# Fitting a Minibinder to a Peptidylprolyl Isomerase

Let's begin with the surface the binder covered: a hydrophobic hollow on a peptidylprolyl isomerase, bordered by the edge of a strand, a few charged side chains and several loops.

Here is the target: MTVPELEGLQIEVTGEGSGPETKRGDTIKVHYKGTLTNGKKFDSSYDRNEPLGFTVGSGQVIKGWDEGLLGMKVGEKRKLTIQPHLAYGNRAVGGVIPANSTLIFETELVKIN

And here is the starting minibinder, 70 residues long: QEKLSKNSYATMAFMNIASGKMGVDIDDEEEVVEAFKRFVKKKVELGYVDEEEEEEFVEHFKKFIKKFLQ

Predicted starting complex, target first:
Amino acid sequence: MTVPELEGLQIEVTGEGSGPETKRGDTIKVHYKGTLTNGKKFDSSYDRNEPLGFTVGSGQVIKGWDEGLLGMKVGEKRKLTIQPHLAYGNRAVGGVIPANSTLIFETELVKIN
Amino acid sequence: QEKLSKNSYATMAFMNIASGKMGVDIDDEEEVVEAFKRFVKKKVELGYVDEEEEEEFVEHFKKFIKKFLQ
Repeated sequence: MTVPELEGLQIEVTGEGSGPETKRGDTIKVHYKGTLTNGKKFDSSYDRNEPLGFTVGSGQVIKGWDEGLLGMKVGEKRKLTIQPHLAYGNRAVGGVIPANSTLIFETELVKIN
Repeated sequence: QEKLSKNSYATMAFMNIASGKMGVDIDDEEEVVEAFKRFVKKKVELGYVDEEEEEEFVEHFKKFIKKFLQ
């Protein structure tokens, strides 16, 4: 496995993909479902029927995503468990995400542009 | 950088605001909306969002954030 290890980020490959791997600066499209450790969903791209597009490794998303979605192939699925310092830290997000939350994202890479 | 959808820019801006990168309180809806206006204005200046669509992106963001803040 060539995915970088980063303190506070656990990466589990839950489905295989094929083709080239994502690298910093790629624009990619990702489906995701985000839950708290108690299983409550706080967001999902599936609810919008549209994968999220962004440039990976560029600070456009939380740090756990910028690191956890590198080296990923189209069709690959990953479960990311992200400690707060790589997500929202000691900041609550309304009544949805408490301060100091560990976030779990089930992700699928849809496209590399 | 490619042209991205209203959902993608809304999510991107929201993550930056919520993580503290834009210097506004995520619990202050008016400040959050103003931060998004600055975010999208920059995208217009860089050519990633058409000026004619700027208000549509802002109105979309207002609806987008309600499930998190209200």

The binder laid its first helix across this surface, with the end of its third helix alongside. Every structure and every change in binding here came from computation, and none was measured. Each mutant was made from, and compared with, the best design so far, which I'll call the current lead.

## M15W

The M15W mutant's predicted affinity for the target decreased. Met15, in the binder's first helix, had rested against target Val61 and Ile62. Tryptophan instead met target Phe42, Asp43, Tyr88, Val93 and Ile97, hydrogen-bonding to Asp43. Meanwhile, binder Leu4, Ser8 and Ser19 lost packing, so the bulky ring may have unseated the helix.

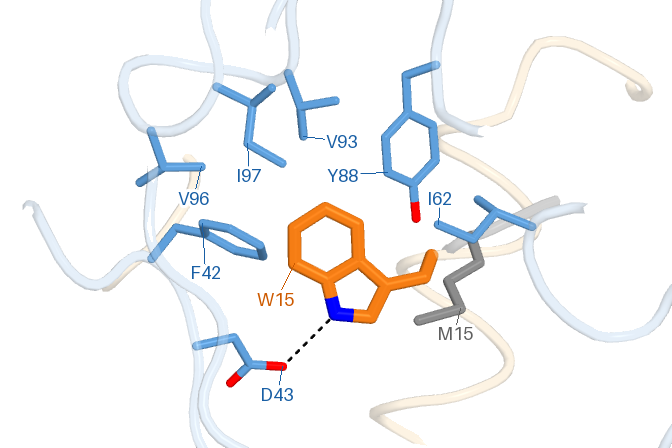
M15W, with the old side chain gray, the new one orange, and target residues including Phe42, Asp43, Ile62 and Tyr88 blue. These views use one predicted model apiece and draw its polar contacts as dashes; a bond that most other predictions lack is treated as absent in the text.

## K21Q and F68Y

With K21Q and F68Y, the complex was expected to form far less readily. Binder Lys21 had hydrogen-bonded to the target's Gly59 backbone, and binder Phe68 had leaned on target Asp43 and Val96. The mutant could not be placed reliably, so I can't describe new contacts or blame either mutation alone.

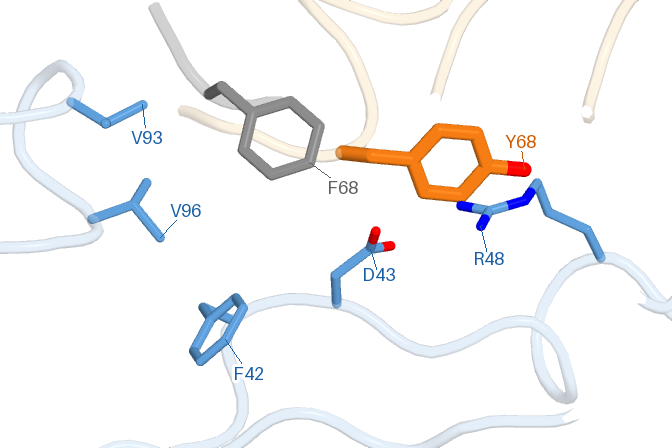
F68Y, laid onto the earlier design's pose, near target Asp43 and Val96.

## S5N

Per the model, binding after S5N moved sharply downward from the current lead. Binder Ser5, just before the first helix, had hydrogen-bonded to target Glu50. Asparagine's longer reach might suit that bond poorly, but with no dependable structure for the mutant, that remained a guess.

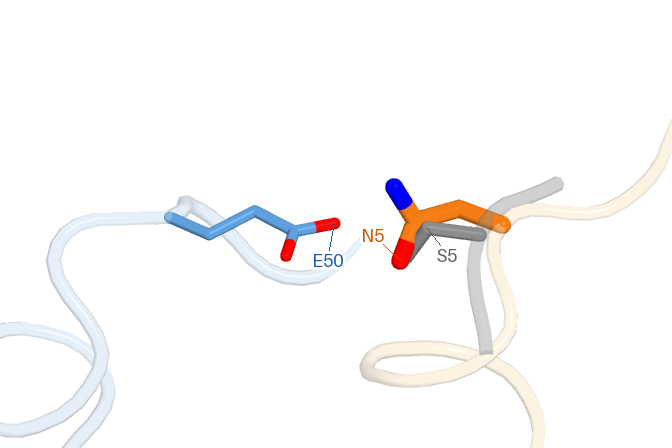
S5N, laid onto the earlier design's pose, beside target Glu50.

## S8T and E53S

Next, S8T with E53S seemed to hurt predicted binding badly. Binder Ser8 had nestled against target Gly53 and bonded to its backbone, while the binder's own Glu53 had no lasting target contact. Threonine's branch might crowd the strand, but the mutant's placement was uncertain and the two effects were inseparable.

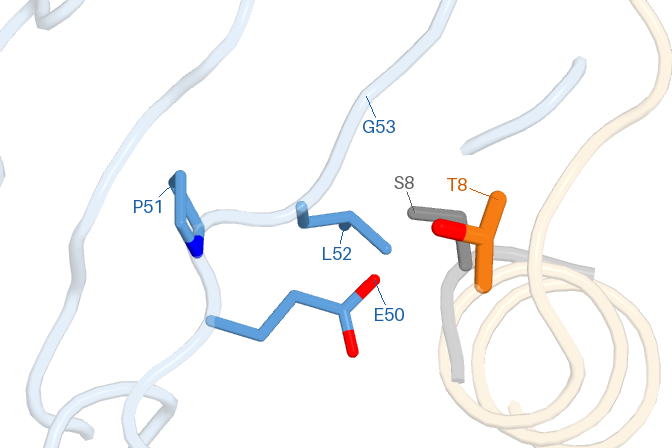
S8T beside target Glu50, Pro51, Leu52 and Gly53.

## K21H and F68Y

K21H and F68Y gave what was predicted to be a far poorer binder than the current lead. Binder Tyr68 stayed against target Val96 and hydrogen-bonded to Asp43. His21 lost lysine's bond to target Gly59, although binder Asn16 picked one up, and binder Ser19 left target Tyr88. Both mutants that replaced Lys21 also carried Tyr68, so either change could have been responsible.

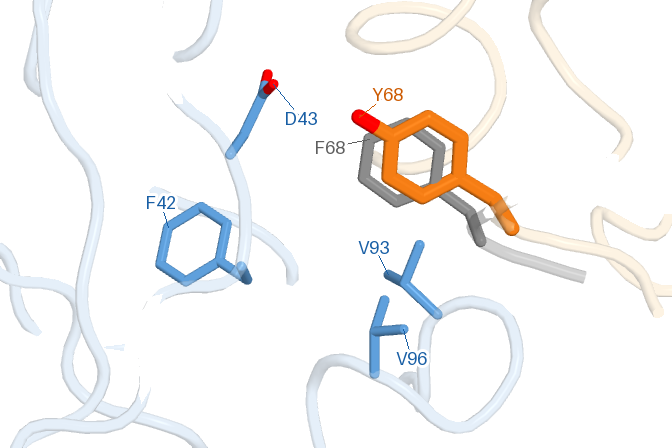
F68Y among target Phe42, Asp43, Val93 and Val96.

## M12I

Against this target, the M12I mutant was computed to bind better than the current lead. Isoleucine, in the first helix, touched target Phe54 and Gln60 just as methionine had. Further along, binder Ala18 gained target Val93 while binder Ser19 slipped off target Tyr88. These small shifts didn't clearly explain the gain. M12I was carried forward.

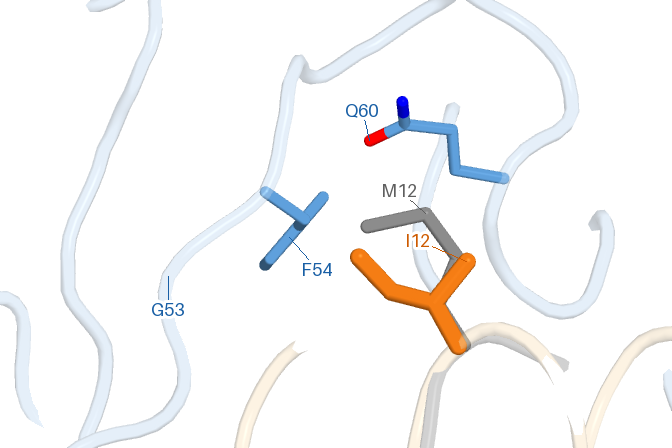
M12I beside target Gly53, Phe54 and Gln60.

## L4Y and N16Q

With L4Y and N16Q, modelled affinity for the target increased. Binder Leu4 had touched only target Gly53. Tyrosine added packing against Phe54 and hydrogen bonds to Gln60 and to Thr55, including its backbone. Binder Gln16 rested on target Gln60, giving up asparagine's backbone bond. A ring with a polar tip plausibly suited this partly polar strand, though neither mutation was tested alone. Both joined the current lead.

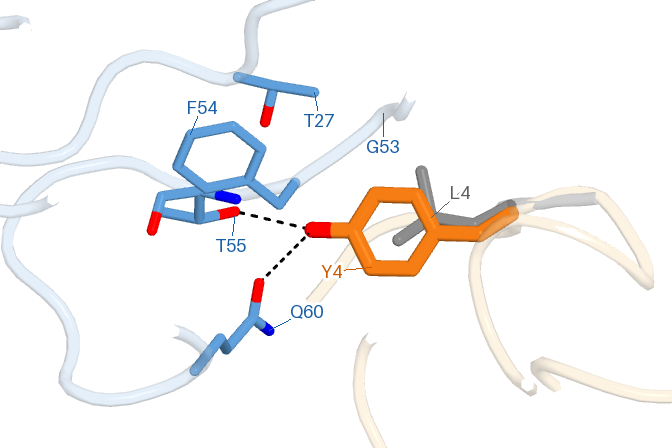
L4Y near target Gly53, Phe54, Thr55 and Gln60.

## M15N and G20Y

After M15N and G20Y, the complex was predicted to form much less readily. Binder Asn15 exchanged methionine's packing against target Val61 for a hydrogen bond to Tyr88. Binder position 20 only grazed target Arg91, before and after, and binder Tyr4 lost much of its hold on the strand. A short polar side chain was probably a poor match for the hydrophobic hollow, though Tyr20 may have contributed.

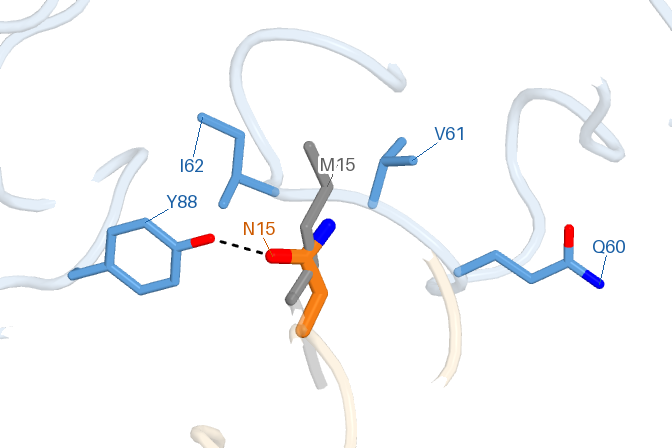
M15N among target Gln60, Val61, Ile62 and Tyr88.

## S8N

In the model, S8N moved binding neither up nor down. Asparagine preserved serine's packing and backbone bond at target Gly53. Binder Tyr4 lost its hydrogen bonds, while binder Ile12, Gln16 and Ser19 gained contacts with target Leu52, Gln60 and Tyr88, respectively. Those changes may have cancelled out, and the current lead kept serine.

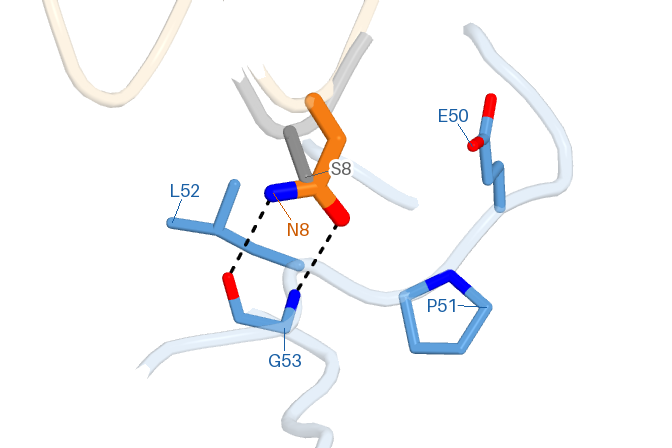
S8N beside target Leu52 and Gly53.

## D27N and F68H

Turning to D27N with F68H, the pair seemed to help predicted binding. In a binder loop, Asp27 had bonded to the backbone of target Gly94, and Asn27 reached that of Ala92 too. Binder His68 kept phenylalanine's packing against target Asp43 and added hydrogen bonds to Asp43 and Arg48. Both new side chains can donate and accept hydrogen bonds, which may have suited these polar edges.

Elsewhere, binder Met15, Ser19 and Leu69 gained packing against target Trp65, Tyr88 and Val93, respectively, while binder Ala18 left Val93. Binder Lys67 lost both its salt bridge to target Asp43 and its unfavorable closeness to Arg48. Both mutations were carried forward.

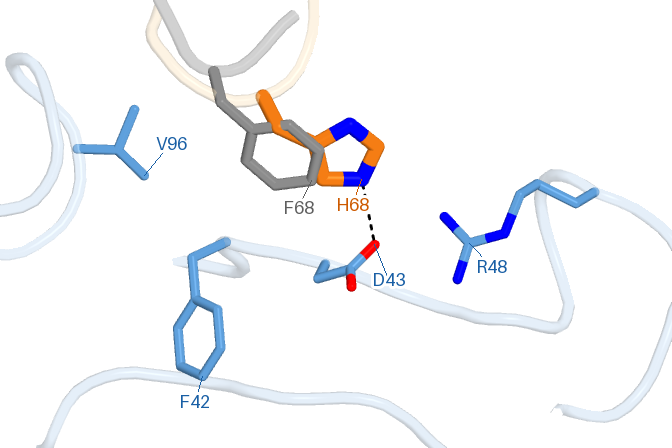
F68H near target Phe42, Asp43, Arg48 and Val96.

## N7W and S8F

N7W and S8F made for a much poorer predicted binder than the current lead. Binder Trp7 stayed against target Arg48 but lost asparagine's contacts with Glu50. Binder Phe8 touched target Gly53 and Phe54 without serine's backbone bond, and binder Tyr4 came away from Phe54 and Thr55. Two large rings may have been too much for this close, hydrogen-bonded stretch.

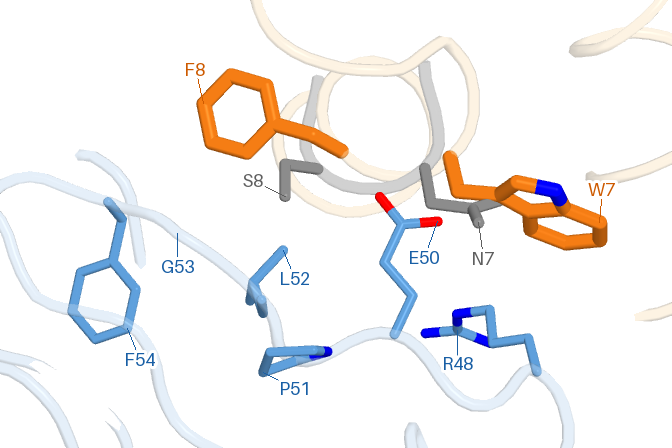
S8F and N7W near target Arg48, Glu50, Gly53 and Phe54.

## I12Q and F64Y

The mutant with I12Q and F64Y was modelled to be about as good a binder as the current lead. Binder Gln12 retained the packing against target Phe54 and Gln60 and added a bond to the Gly53 backbone. Binder Tyr64 merely brushed target Asp43 and Arg48, where phenylalanine had rested on Arg48. A gain might have offset a loss, and neither mutation was kept.

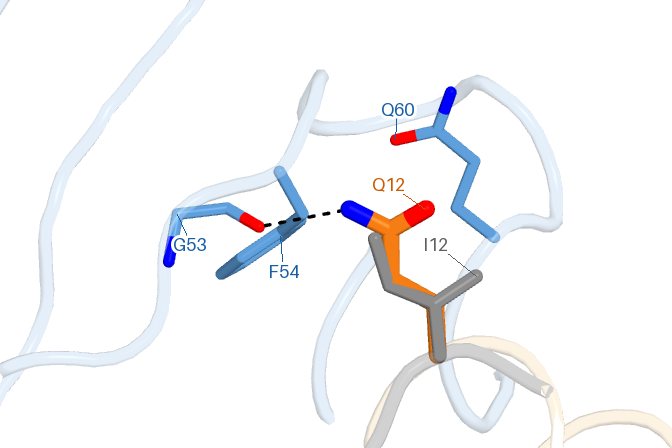
I12Q beside target Gly53, Phe54 and Gln60.

## N27G

The N27G mutant's computed affinity fell. Glycine, having no side chain, lost the bonds to the backbone of target Ala92 and Gly94. Binder Leu69 also let go of target Gly94 and Gly95. This suggested that Asn27 helped hold that target loop against the binder, and the current lead retained it.

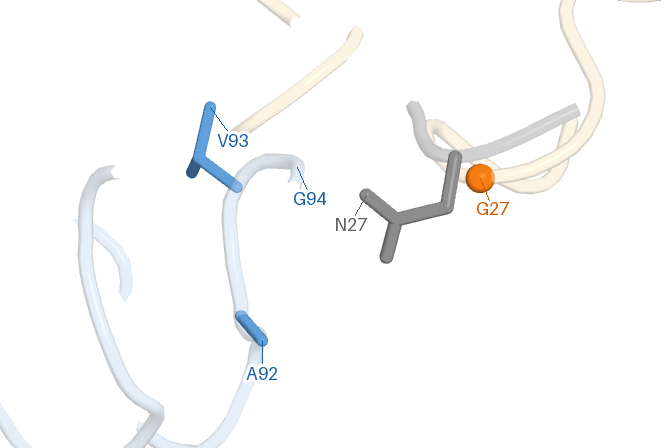
N27G beside target Ala92, Val93 and Gly94.

## E2Q and I12V

With E2Q and I12V, the complex was expected to form about as readily as before. Binder position 2 only skimmed the target in either form. The smaller Val12 held target Gln60 but lost Phe54, while binder Gln16 gained a bond to the Gln60 backbone, perhaps compensating. The current lead was unchanged.

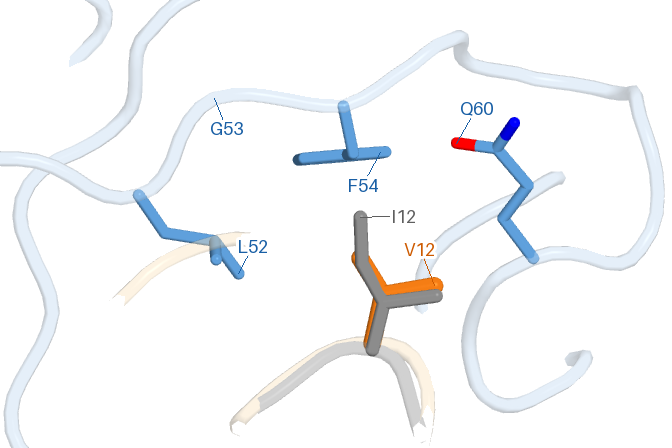
I12V near target Phe54 and Gln60.

## E52K and H68F

Per the model, binding after E52K and H68F stayed roughly level. Binder position 52 had no persistent target contact with either charge. Phe68 still lay against target Asp43 but lacked histidine's hydrogen bonds, and binder Leu69 lost the target loop from Val93 to Gly95. The contacts didn't explain why this cost so little, but histidine appeared dispensable here. Neither mutation was adopted.

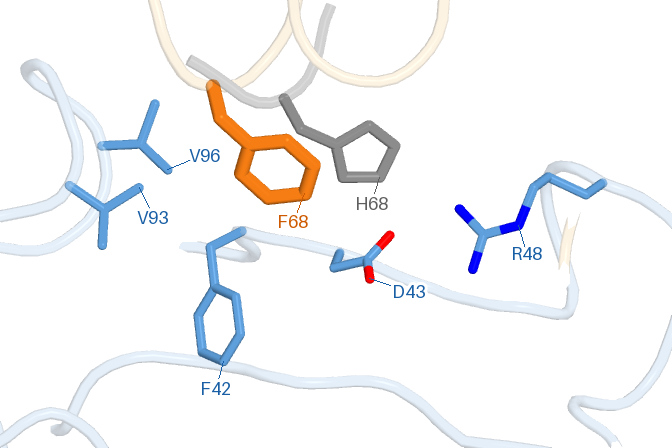
H68F near target Asp43, Arg48 and Val96.

## Y4Q and S8Q

As for Y4Q with S8Q, the pair seemed to hurt predicted binding. Binder Gln4 scarcely reached target Gly53, surrendering tyrosine's packing and bonds. Binder Gln8 kept the Gly53 backbone bond and added contacts with target Glu50, Pro51 and Leu52, but binder Asn7 lost Glu50 and binder Ile12 lost target Phe54. The new bonds apparently couldn't repay those losses.

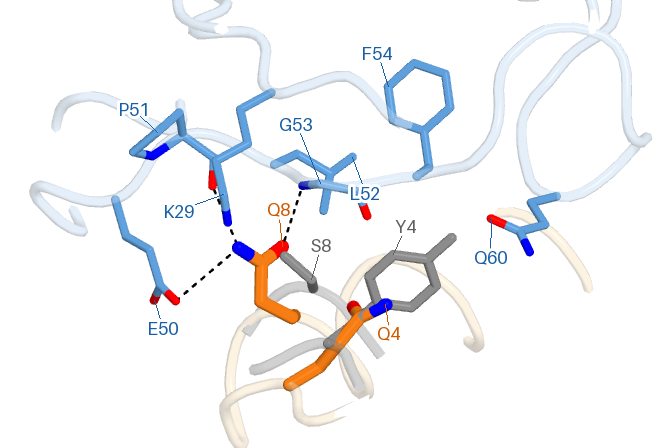
S8Q and Y4Q near target Glu50, Pro51, Leu52, Gly53 and Phe54.

## N7K

N7K left the binder likely on par with the current lead, according to the prediction. Asparagine had touched target Arg48 and Glu50 and bonded to Glu50. Lysine stayed against Glu50 and bonded to the Arg48 backbone instead. One polar arrangement seemed to substitute for another, and Asn7 stayed.

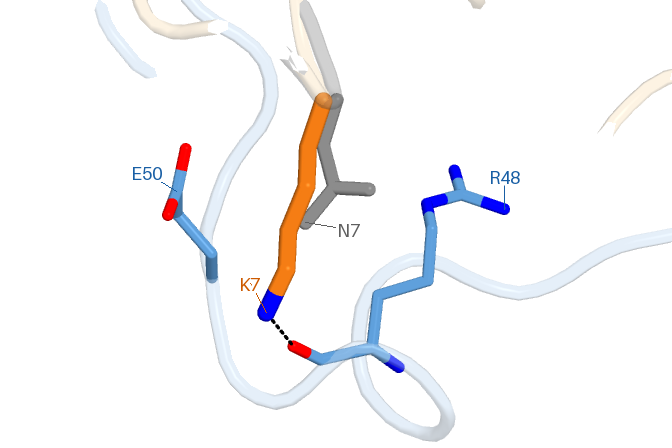
N7K beside target Arg48 and Glu50.

## T11D and H68Y

Against the target, the mutant with T11D and H68Y was predicted to be a worse binder than the current lead. Binder Asp11 kept threonine's contact with target Leu52, bonded to Tyr32 and formed a salt bridge with Arg48, but sat near the negative Asp43. Binder Tyr68 held target Asp43 and reached Val93 and Val96, but lost histidine's bond to Arg48, and binder Leu69 lost its target loop contacts. Charge repulsion, displacement by the larger ring, or both could have been responsible.

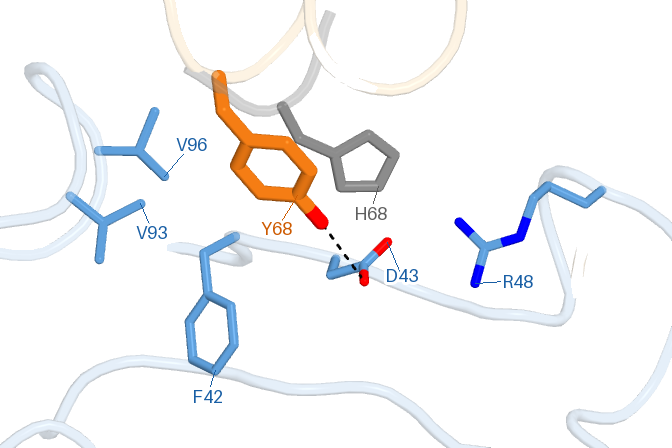
H68Y among target Asp43, Arg48, Val93 and Val96.

## L4Y, M12I, N16Q, D27N and F68H together

The best design overall carried these five mutations. Its interface was modelled confidently, and it was predicted to bind far better than the starting design.

Here is its sequence: QEKYSKNSYATIAFMQIASGKMGVDINDEEEVVEAFKRFVKKKVELGYVDEEEEEEFVEHFKKFIKKHLQ

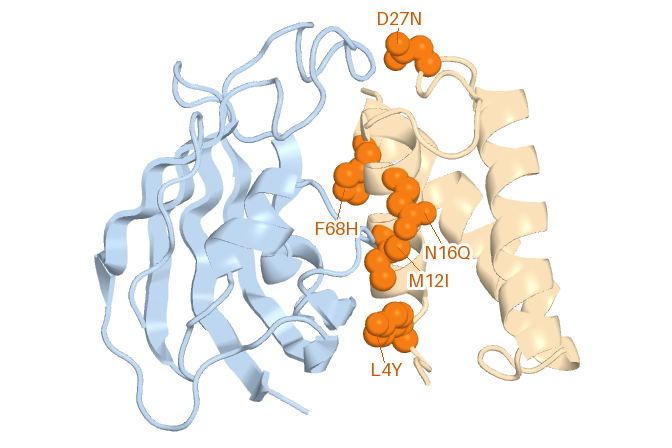
The whole final complex, with the target pale blue, the binder pale orange, and side chains that differ from the start as orange spheres.

So what did this target want? At the center, the predictions favored a flexible hydrophobic methionine at binder position 15, against target Val61 and Trp65. Along the target strand from Gly53 to Thr55, they favored tyrosine at binder position 4, introduced together with Gln16, and a compact backbone-bonding serine or asparagine at 8. Isoleucine beat methionine at 12, though glutamine and valine were tolerated in paired mutants.

Around the rim, they favored binder Ser5 and a polar residue at 7 facing target Glu50, binder Asn27 against the target's Ala92 and Gly94 backbone, and histidine or phenylalanine at binder position 68 beside target Asp43.

The clearest things to avoid in the binder were tryptophan at 15, asparagine at 5 and glycine at 27. On the weaker evidence of paired mutations, the predictions also discouraged large rings at 7 and 8, threonine at 8, glutamines at 4 and 8, aspartate at 11, asparagine at 15, tyrosine at 68 and the loss of Lys21. Extra contacts at one position were often a poor bargain when other binder residues lost theirs.